Q: The target is the TMAO reductase system sensor TorS from Cognatishimia, possibly a single domain of it.

Target sequence: MLDHQKINQLRNDLGAEGFAEIVDIFYEEVEEVFGRIQNDGASGTDMHFLKGSGANVGFAAFSKTCQIAEHSLNEGAQADLDAVRSSFYQSKQAFVAEFLEDQS

Starting nanobody, numbered sequentially: QVQLVESGGGLVQAGGSLRLSCAASGITSSIDQVGWYRQAPGKERELVAGIDLKSGFPYYADSVKGRFTISRDNAKNTVYLQMNSLKPEDTAVYYCAAFMVRRNPRAYWGQGTQVTVSS

Here is the predicted structure of the unmutated complex.
């Protein structure tokens, strides 16, 4: 679900606070796109953006799901946007669990 | 600080239904997501269903799609898991978890409620 090497590298490079800021910006960008595509529909460009954003923060499953959706939209087919949203929210929970590891 | 209390577990025959409740108390305004997890003896805890509280978007593990439904009642700070078409494989302790996913991420866990599905 998550790219642990990428996440650990980012945390080491940016520190815990810097990494948390980058992740918060990523969450805001994704939710803004989700809000817009709910009203206006999704494009391949939207999924390309989400794919890159997810890869940059180590949300590997989300990025892969966006890549699949991008391909479908670029071929003129419909995309499974519920799968895109599901992978995003499941990745958020996994990130909290792995970030805190010893949560009780 | 958030406290979670699960209820609604019990013994049920295969094919039956149960409705679990997760009541939250304390400072709940910063909770972003609520999830139901389960753990059977000798197995790892696994996600069953979750809901994003801002958007209301629900999501499910593949093993329960079409059978389980997560919902919420914001007025009561309560999240429900409606479990239909129960199978013996669904036997587990079910845990509610609440997540703050922003800058200071936190997870809060309930004590668990036993669900037993007899064949």
């Amino acid at each position: 679900m998550l790219d642990h090497q990428k996440i650990n590298q980012l945390r080491n490079d940016l520190g815990a606070e810097g990494f948390a800021e980058i992740v918060d910006i990523f969450y805001e960008e994704v939710e803004e796109v989700f809000g817009r595509i709910q009203n206006d529909g999704a494009s391949g460009t939207d999924m390309h953006f989400l794919k890159g954003s997810g890869a940059n923060v180590g949300f590997a499953a989300f990025s892969k799901t966006c890549q699949i959706a991008e391909h479908s939209l670029n071929e003129g087919a419909q995309a499974d946007l519920d799968a895109v949203r599901s992978s995003f929210y499941q990745s958020k929970q996994a990130f909290v669990a792995e970030f805190l590891e010893d949560q009780s | 600080q958030v406290q979670l209390v699960e209820s609604g577990g019990g013994l049920v025959q295969a094919g039956g239904s149960l409705r679990l409740s997760c009541a939250a108390s304390g400072i709940t305004s910063s909770i972003d997501q609520v999830g139901w997890y389960r753990q059977a003896p000798g197995k790892e805890r696994e996600l069953v269903a979750g809901i994003d509280l801002k958007s209301g978007f629900p999501y499910y593990a593949d093993s329960v799609k079409g059978r389980f439904t997560i919902s919420r009642d914001n007025a009561k700070n309560t999240v429900y898991l409606q479990m239909n078409s129960l199978k013996p494989e669904d036997t587990a302790v079910y845990y509610c978890a609440a997540f703050m996913v922003r800058r200071n991420p936190r997870a809060y866990w309930g004590q668990g409620t036993q669900v037993t599905v007899s064949s």

A: All structures and outcomes here are computed, and no experiment backs them.

Q: The first candidate is A107H in the binder's CDR3, where alanine only grazes target V96, L100 and Q103. How does it fare?

A: It comes out ahead in the prediction and becomes the incumbent. Histidine packs against target V96, A97, E101 and D102 and hydrogen-bonds to the backbone from L100 to D102. Its ring probably helps by reaching polar groups that a methyl cannot engage.

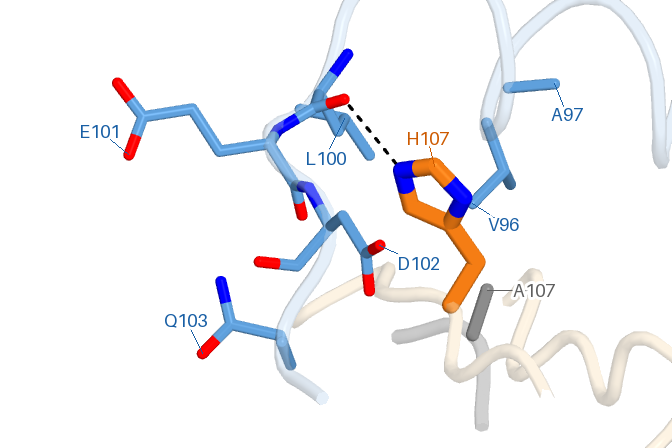
A107H beside target V96, A97 and L100 to Q103, with the old side chain gray, the new one orange and the target blue. The close-ups each come from a single predicted structure, whose polar contacts are dashed; the description keeps to bonds found in a majority of the models.

Q: Next are V101L and R103Y in CDR3. The valine rests on target Y27, K92 and V96, and the arginine's backbone hydrogen-bonds to target D24.

A: This candidate is less likely to bind, by the model. Tyrosine keeps that bond and packs on D24, but leucine loses Y27, and binder R102 loses its salt bridge to target E31. Either substitution could have unsettled the loop.

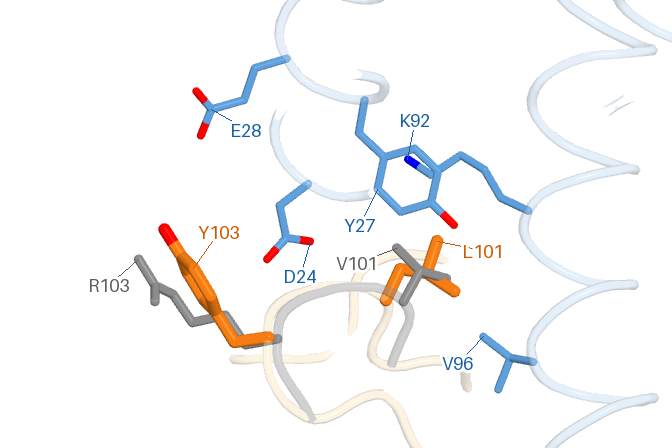
V101L and R103Y with target D24, Y27, E28, K92 and V96.

Q: What about M100F with H107A? The methionine just brushes target V96, while the histidine lies against the target's tail.

A: The pair is predicted to destabilize the complex. Phenylalanine also only brushes V96, and alanine gives up the histidine's packing and hydrogen bonds, which is the likelier cost.

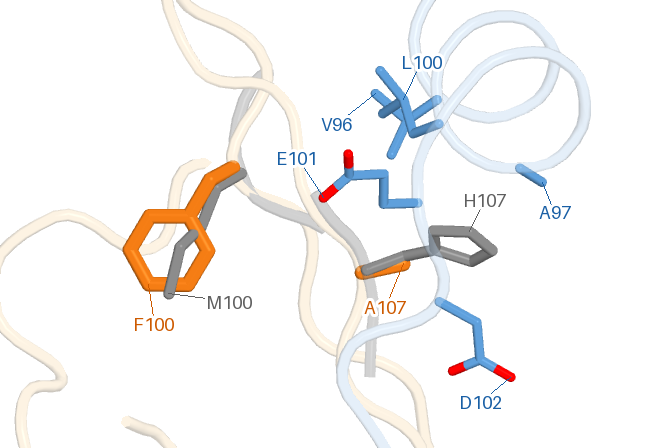
H107A and M100F with target V96, A97, L100, E101 and D102.

Q: V101F and R106Y put aromatic rings in CDR3, replacing the valine on target Y27, K92 and V96 and an arginine against target Q103. What follows?

A: The candidate falls far behind in the prediction. Phenylalanine keeps the valine's partners and adds target Q93, while tyrosine leaves Q103 and hardly reaches V96. The contacts do not explain so large a drop.

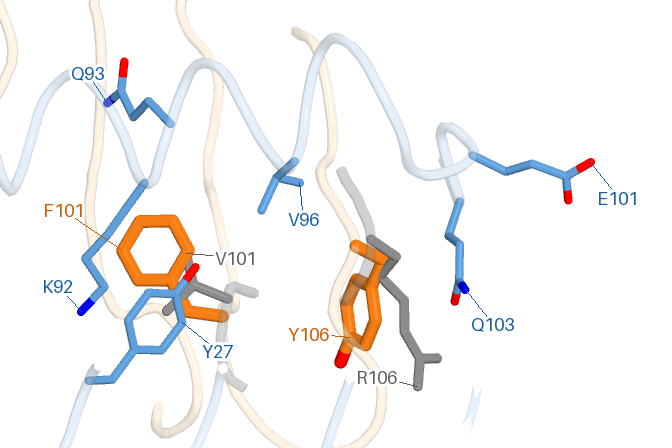
V101F and R106Y with target Y27, K92, Q93, V96, E101 and Q103.

Q: And V101E alone, placing a charge where valine meets target Y27, K92 and V96?

A: The prediction is essentially unchanged, so the incumbent stays. Glutamate forms a salt bridge with K92 but leaves Y27, and binder R102 loses its bridge to target E31. The gains and losses may cancel.

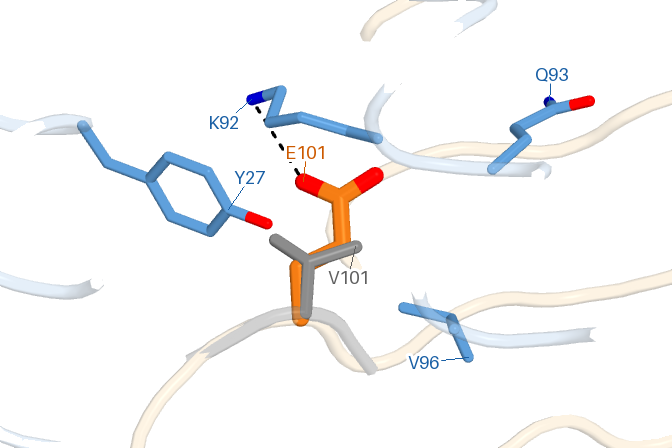
V101E with target Y27, K92, Q93 and V96.

Q: Now F99Q and Y108F. Binder F99 covers target Q93, V96 and A97, and binder Y108 leans on target Q103.

A: This one is about as likely to bind, by the model, and is not kept. Glutamine hydrogen-bonds to the side chain and backbone of Q93 and still packs on V96, while F108 has no lasting contact. Polar bonding can apparently stand in for the ring at 99.

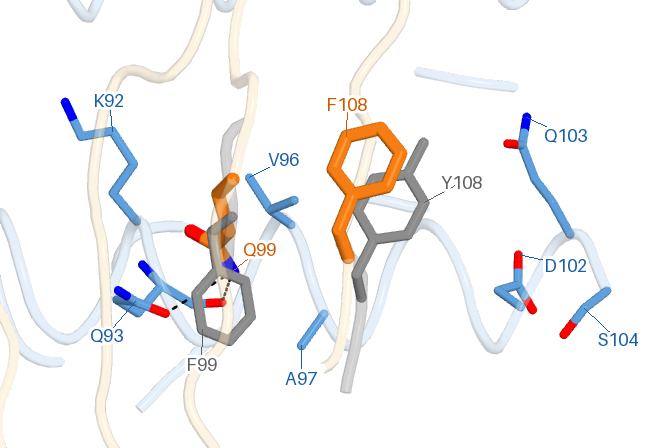
F99Q and Y108F with target K92, Q93, V96, A97 and D102 to S104.

Q: What do D52P and R102D do? The CDR2 aspartate touches target Y89. The arginine packs on target Y27 and bridges to E28 and E31, though it sits near K92.

A: They make binding far less likely, by the model, which cannot place the nanobody with confidence. Aspartate at 102 would face an acidic patch, and proline could distort CDR2. Either might be enough.

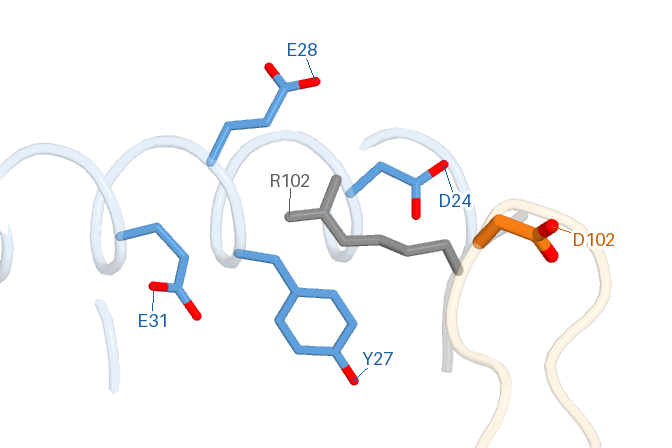
R102D with target D24, Y27, E28 and E31.

Q: Within CDR2, take D52E and F57I. The aspartate contacts target Y89, and the phenylalanine spans target D82, R85, S86 and Y89.

A: The candidate comes out behind in the prediction. Glutamate retains Y89, but isoleucine no longer reaches D82, and binder R102 loses target Y27 and E28. A broad ring may cover this helix better, though the two effects cannot be separated.

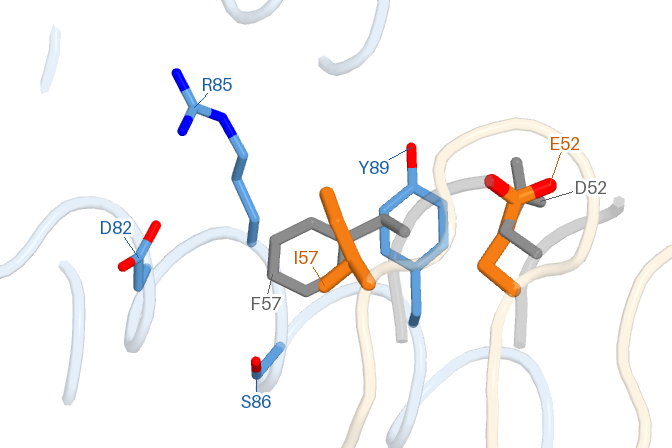
F57I and D52E with target D82, R85, S86 and Y89.

Q: Suppose V101L is paired with H107A, replacing the valine on target Y27, K92 and V96 and the histidine bonded to the target's tail.

A: Together they are predicted to destabilize the complex greatly. Leucine misses Y27, as does binder R102, and alanine merely skims V96. CDR3 seems to loosen in both places without gaining anything in exchange.

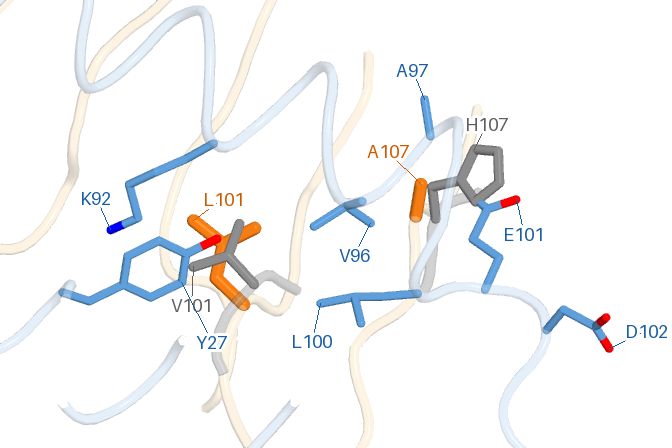
H107A and V101L with target Y27, K92, V96, A97, L100, E101 and D102.

Q: How about R106T and H107K? The arginine touches target Q103, and the histidine packs on target V96, A97, E101 and D102.

A: The prediction puts this candidate far behind. Both new side chains make only glancing contact around V96. Despite the acidic residues nearby, lysine forms no salt bridge, so positive charge seems a poor substitute for the ring's fit.

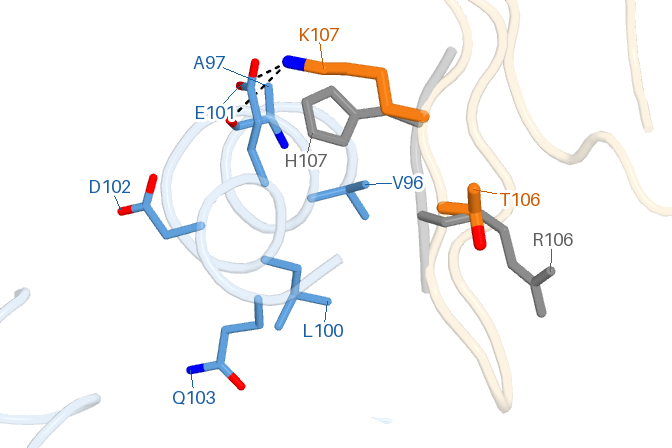
H107K and R106T with target V96, A97 and L100 to Q103.

Q: Then D52E with H107A, changing the aspartate on target Y89 and the histidine at the target's tail?

A: Binding is much less likely, by the model. Glutamate keeps Y89 but lies near the negative charge of target E31, and alanine loses the backbone hydrogen bonds. Repulsion plausibly adds to the weakened hold.

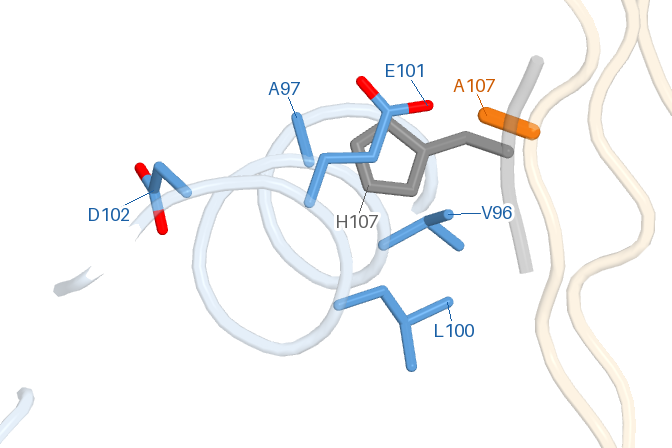
H107A with target V96, A97, L100, E101 and D102.

Q: Consider F99R and R103K. The phenylalanine sits on target Q93, V96 and A97, and the arginine bonds to target D24 through its backbone.

A: This pair lands far behind in the prediction, with no reliable binding arrangement. Lysine preserves the charge at 103, so suspicion falls more on a long, charged arginine over a partly nonpolar surface near target K92.

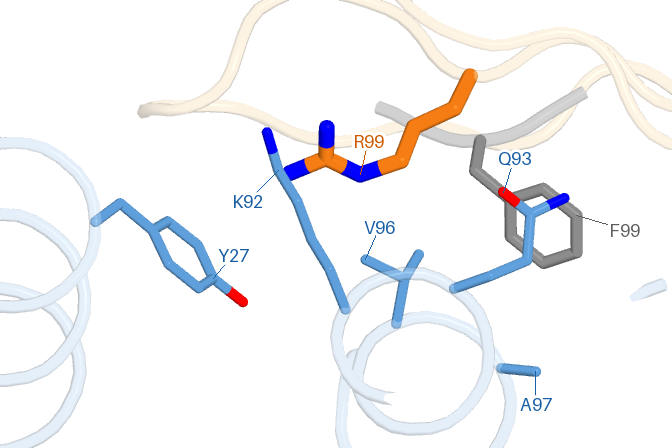
F99R with target Y27, K92, Q93, V96 and A97.

Q: What happens with F99T and M100F? Binder F99 packs on target Q93, V96 and A97, while M100 scarcely meets V96.

A: They are predicted to stabilize the complex, and this candidate becomes the incumbent, retaining H107. Threonine hydrogen-bonds to Q93 and still packs on V96, and binder D32 gains a salt bridge to target K92. F100 remains peripheral, so threonine's compact, partly polar side chain is the likelier contributor, though the pair cannot prove it.

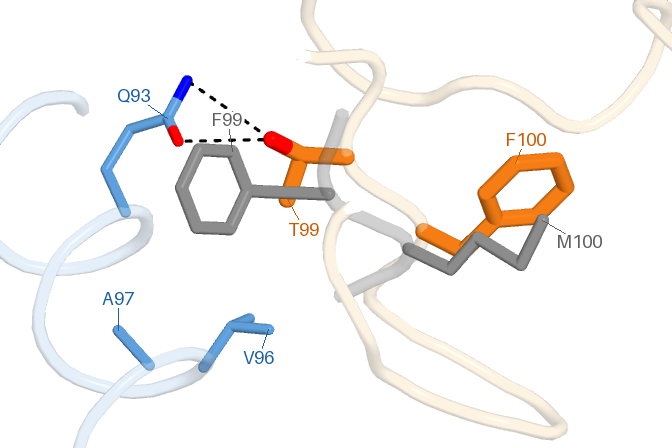
F99T and M100F with target Q93, V96 and A97.

Q: On that background come V101E and H107A. Valine now touches target Y27 and K92. Histidine packs on target Q93, V96, A97 and E101 and hydrogen-bonds to the Q93 backbone.

A: This candidate is more likely to bind, by the model, and takes over as incumbent. Binder E101 bridges to K92 in place of D32, alanine packs on A97, and framework Y37 gains a hydrogen bond to target E98. Neither substitution helped before, so context appears to matter. With T99 and F100 present, a small residue at 107 may let the framework settle against the helix.

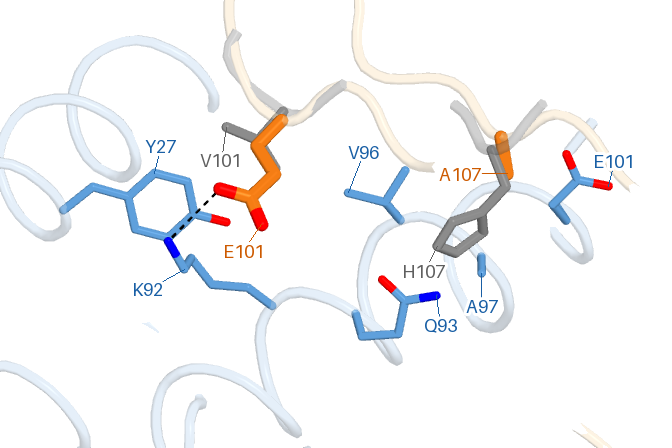
H107A and V101E with target Y27, K92, Q93, V96, A97 and E101.

Q: Next, S55T in CDR2 and R106Y in CDR3. The serine lightly touches target R85 and Y89, and the arginine does the same with target V96.

A: The predicted complex is greatly destabilized. Both replacements stay at the margins, yet binder E101 loses its bridge to target K92, which pairs with binder D32 instead. The effect may be indirect, through loop shape. R106Y has now appeared twice in steep declines, though never alone.

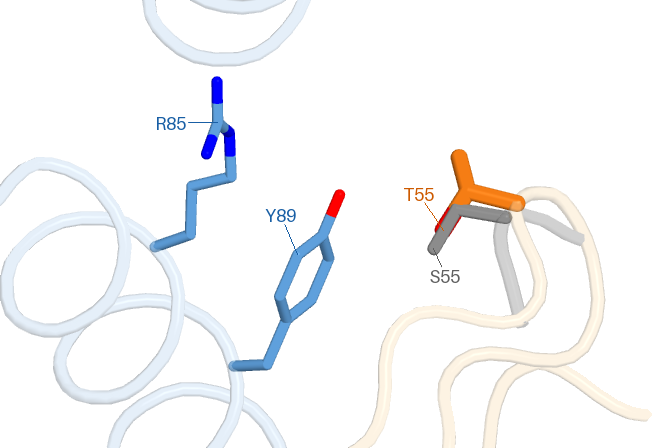
S55T with target R85 and Y89.

Q: What of A97F, at the base of the binder's CDR3, where alanine is barely within reach of target Q93?

A: It comes out far behind in the prediction. The ring packs on Q93, but binder Q33 loses its contacts with Q93 and Y89, including a backbone hydrogen bond. The added bulk probably crowds a useful neighbour away.

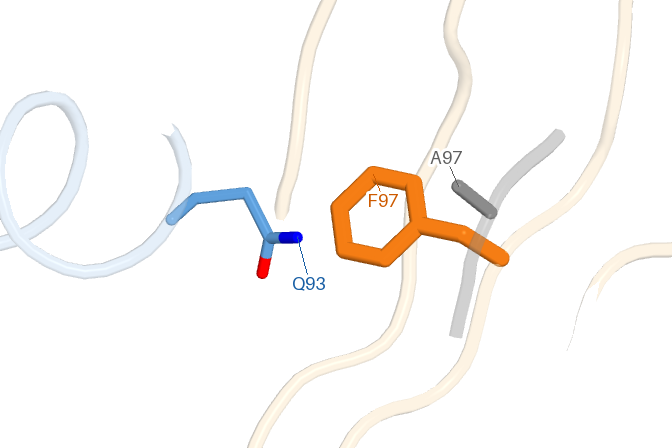
A97F with target Q93.

Q: Now D52E and E101L in the binder. The aspartate packs on target Y89, and the glutamate forms a salt bridge with target K92.

A: These make binding less likely, by the model. E52 keeps Y89, and leucine packs on target Y27 and K92 but cannot pair charges. Binder R102 and P105 also lose target Y27 and L100, respectively. The missing bridge may matter, although binder D32 picks up K92 and D52E could share the blame.

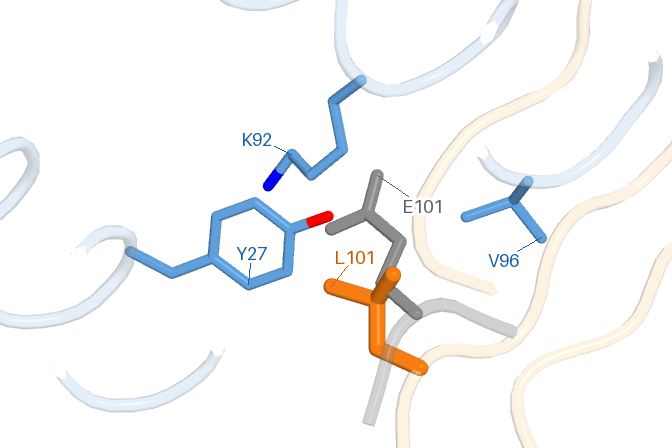
E101L with target Y27, K92 and V96.

Q: And T99F by itself? The binder's threonine hydrogen-bonds to target Q93 and packs on Q93 and V96.

A: Restoring the ring is predicted to destabilize the complex substantially. Phenylalanine keeps the packing but loses the hydrogen bond, and binder Y37 lets go of target E98. This isolates threonine's value in the incumbent, probably a matter of both its hydroxyl and its size.

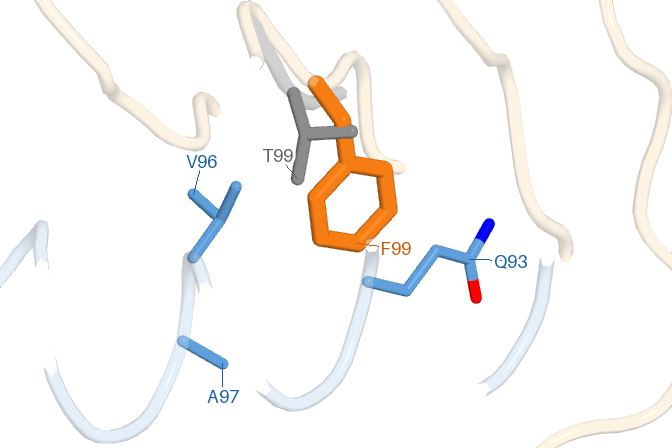
T99F with target Q93, V96 and A97.

Q: Which design is best overall?

A: The incumbent carrying F99T, M100F and V101E, with 107 back to alanine. It comes out far ahead of the start in the prediction, with a confidently modelled interface.

Final sequence: QVQLVESGGGLVQAGGSLRLSCAASGITSSIDQVGWYRQAPGKERELVAGIDLKSGFPYYADSVKGRFTISRDNAKNTVYLQMNSLKPEDTAVYYCAATFERRNPRAYWGQGTQVTVSS

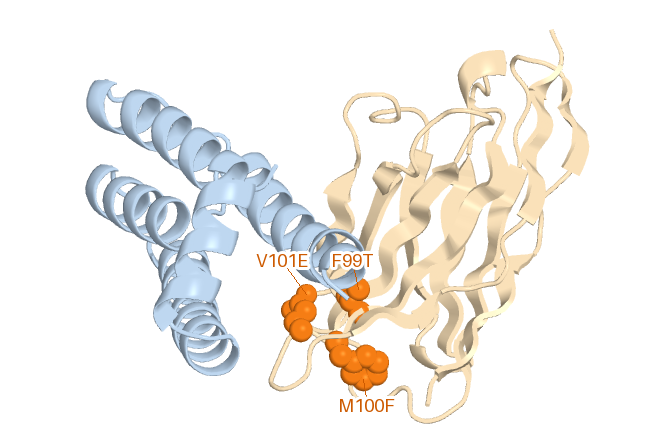
The whole final complex, with the target pale blue, the binder pale orange and side chains that differ from the start as orange spheres.

Q: What does this target want from a binder?

A: The predictions favor broad coverage of the target helix from D82 to L100. Binder F57 and Y59 lay aromatic rings around target S86 and Y89, Q33 and D52 meet Y89, and L47 and Y60 engage Q90. Further along, a small hydrogen-bonding residue at binder 99 suits target Q93 and V96, with binder Y37 bonding to target E98 and P105, A107 and W109 packing around V96, A97 and L100.

They also favor matched charges: glutamate at binder 101 for target K92, and arginine at 102 for target D24 and E28. Histidine at 107 helps the starting design, but alanine serves well alongside T99, F100 and E101.

In the final setting, the predictions argue against bulky rings at binder 97 and 99. With less certainty, since these come only in pairs, they disfavor arginine at 99, leucine or phenylalanine at 101, an acid at 102, lysine at 107 and replacement of D52, F57 or R106.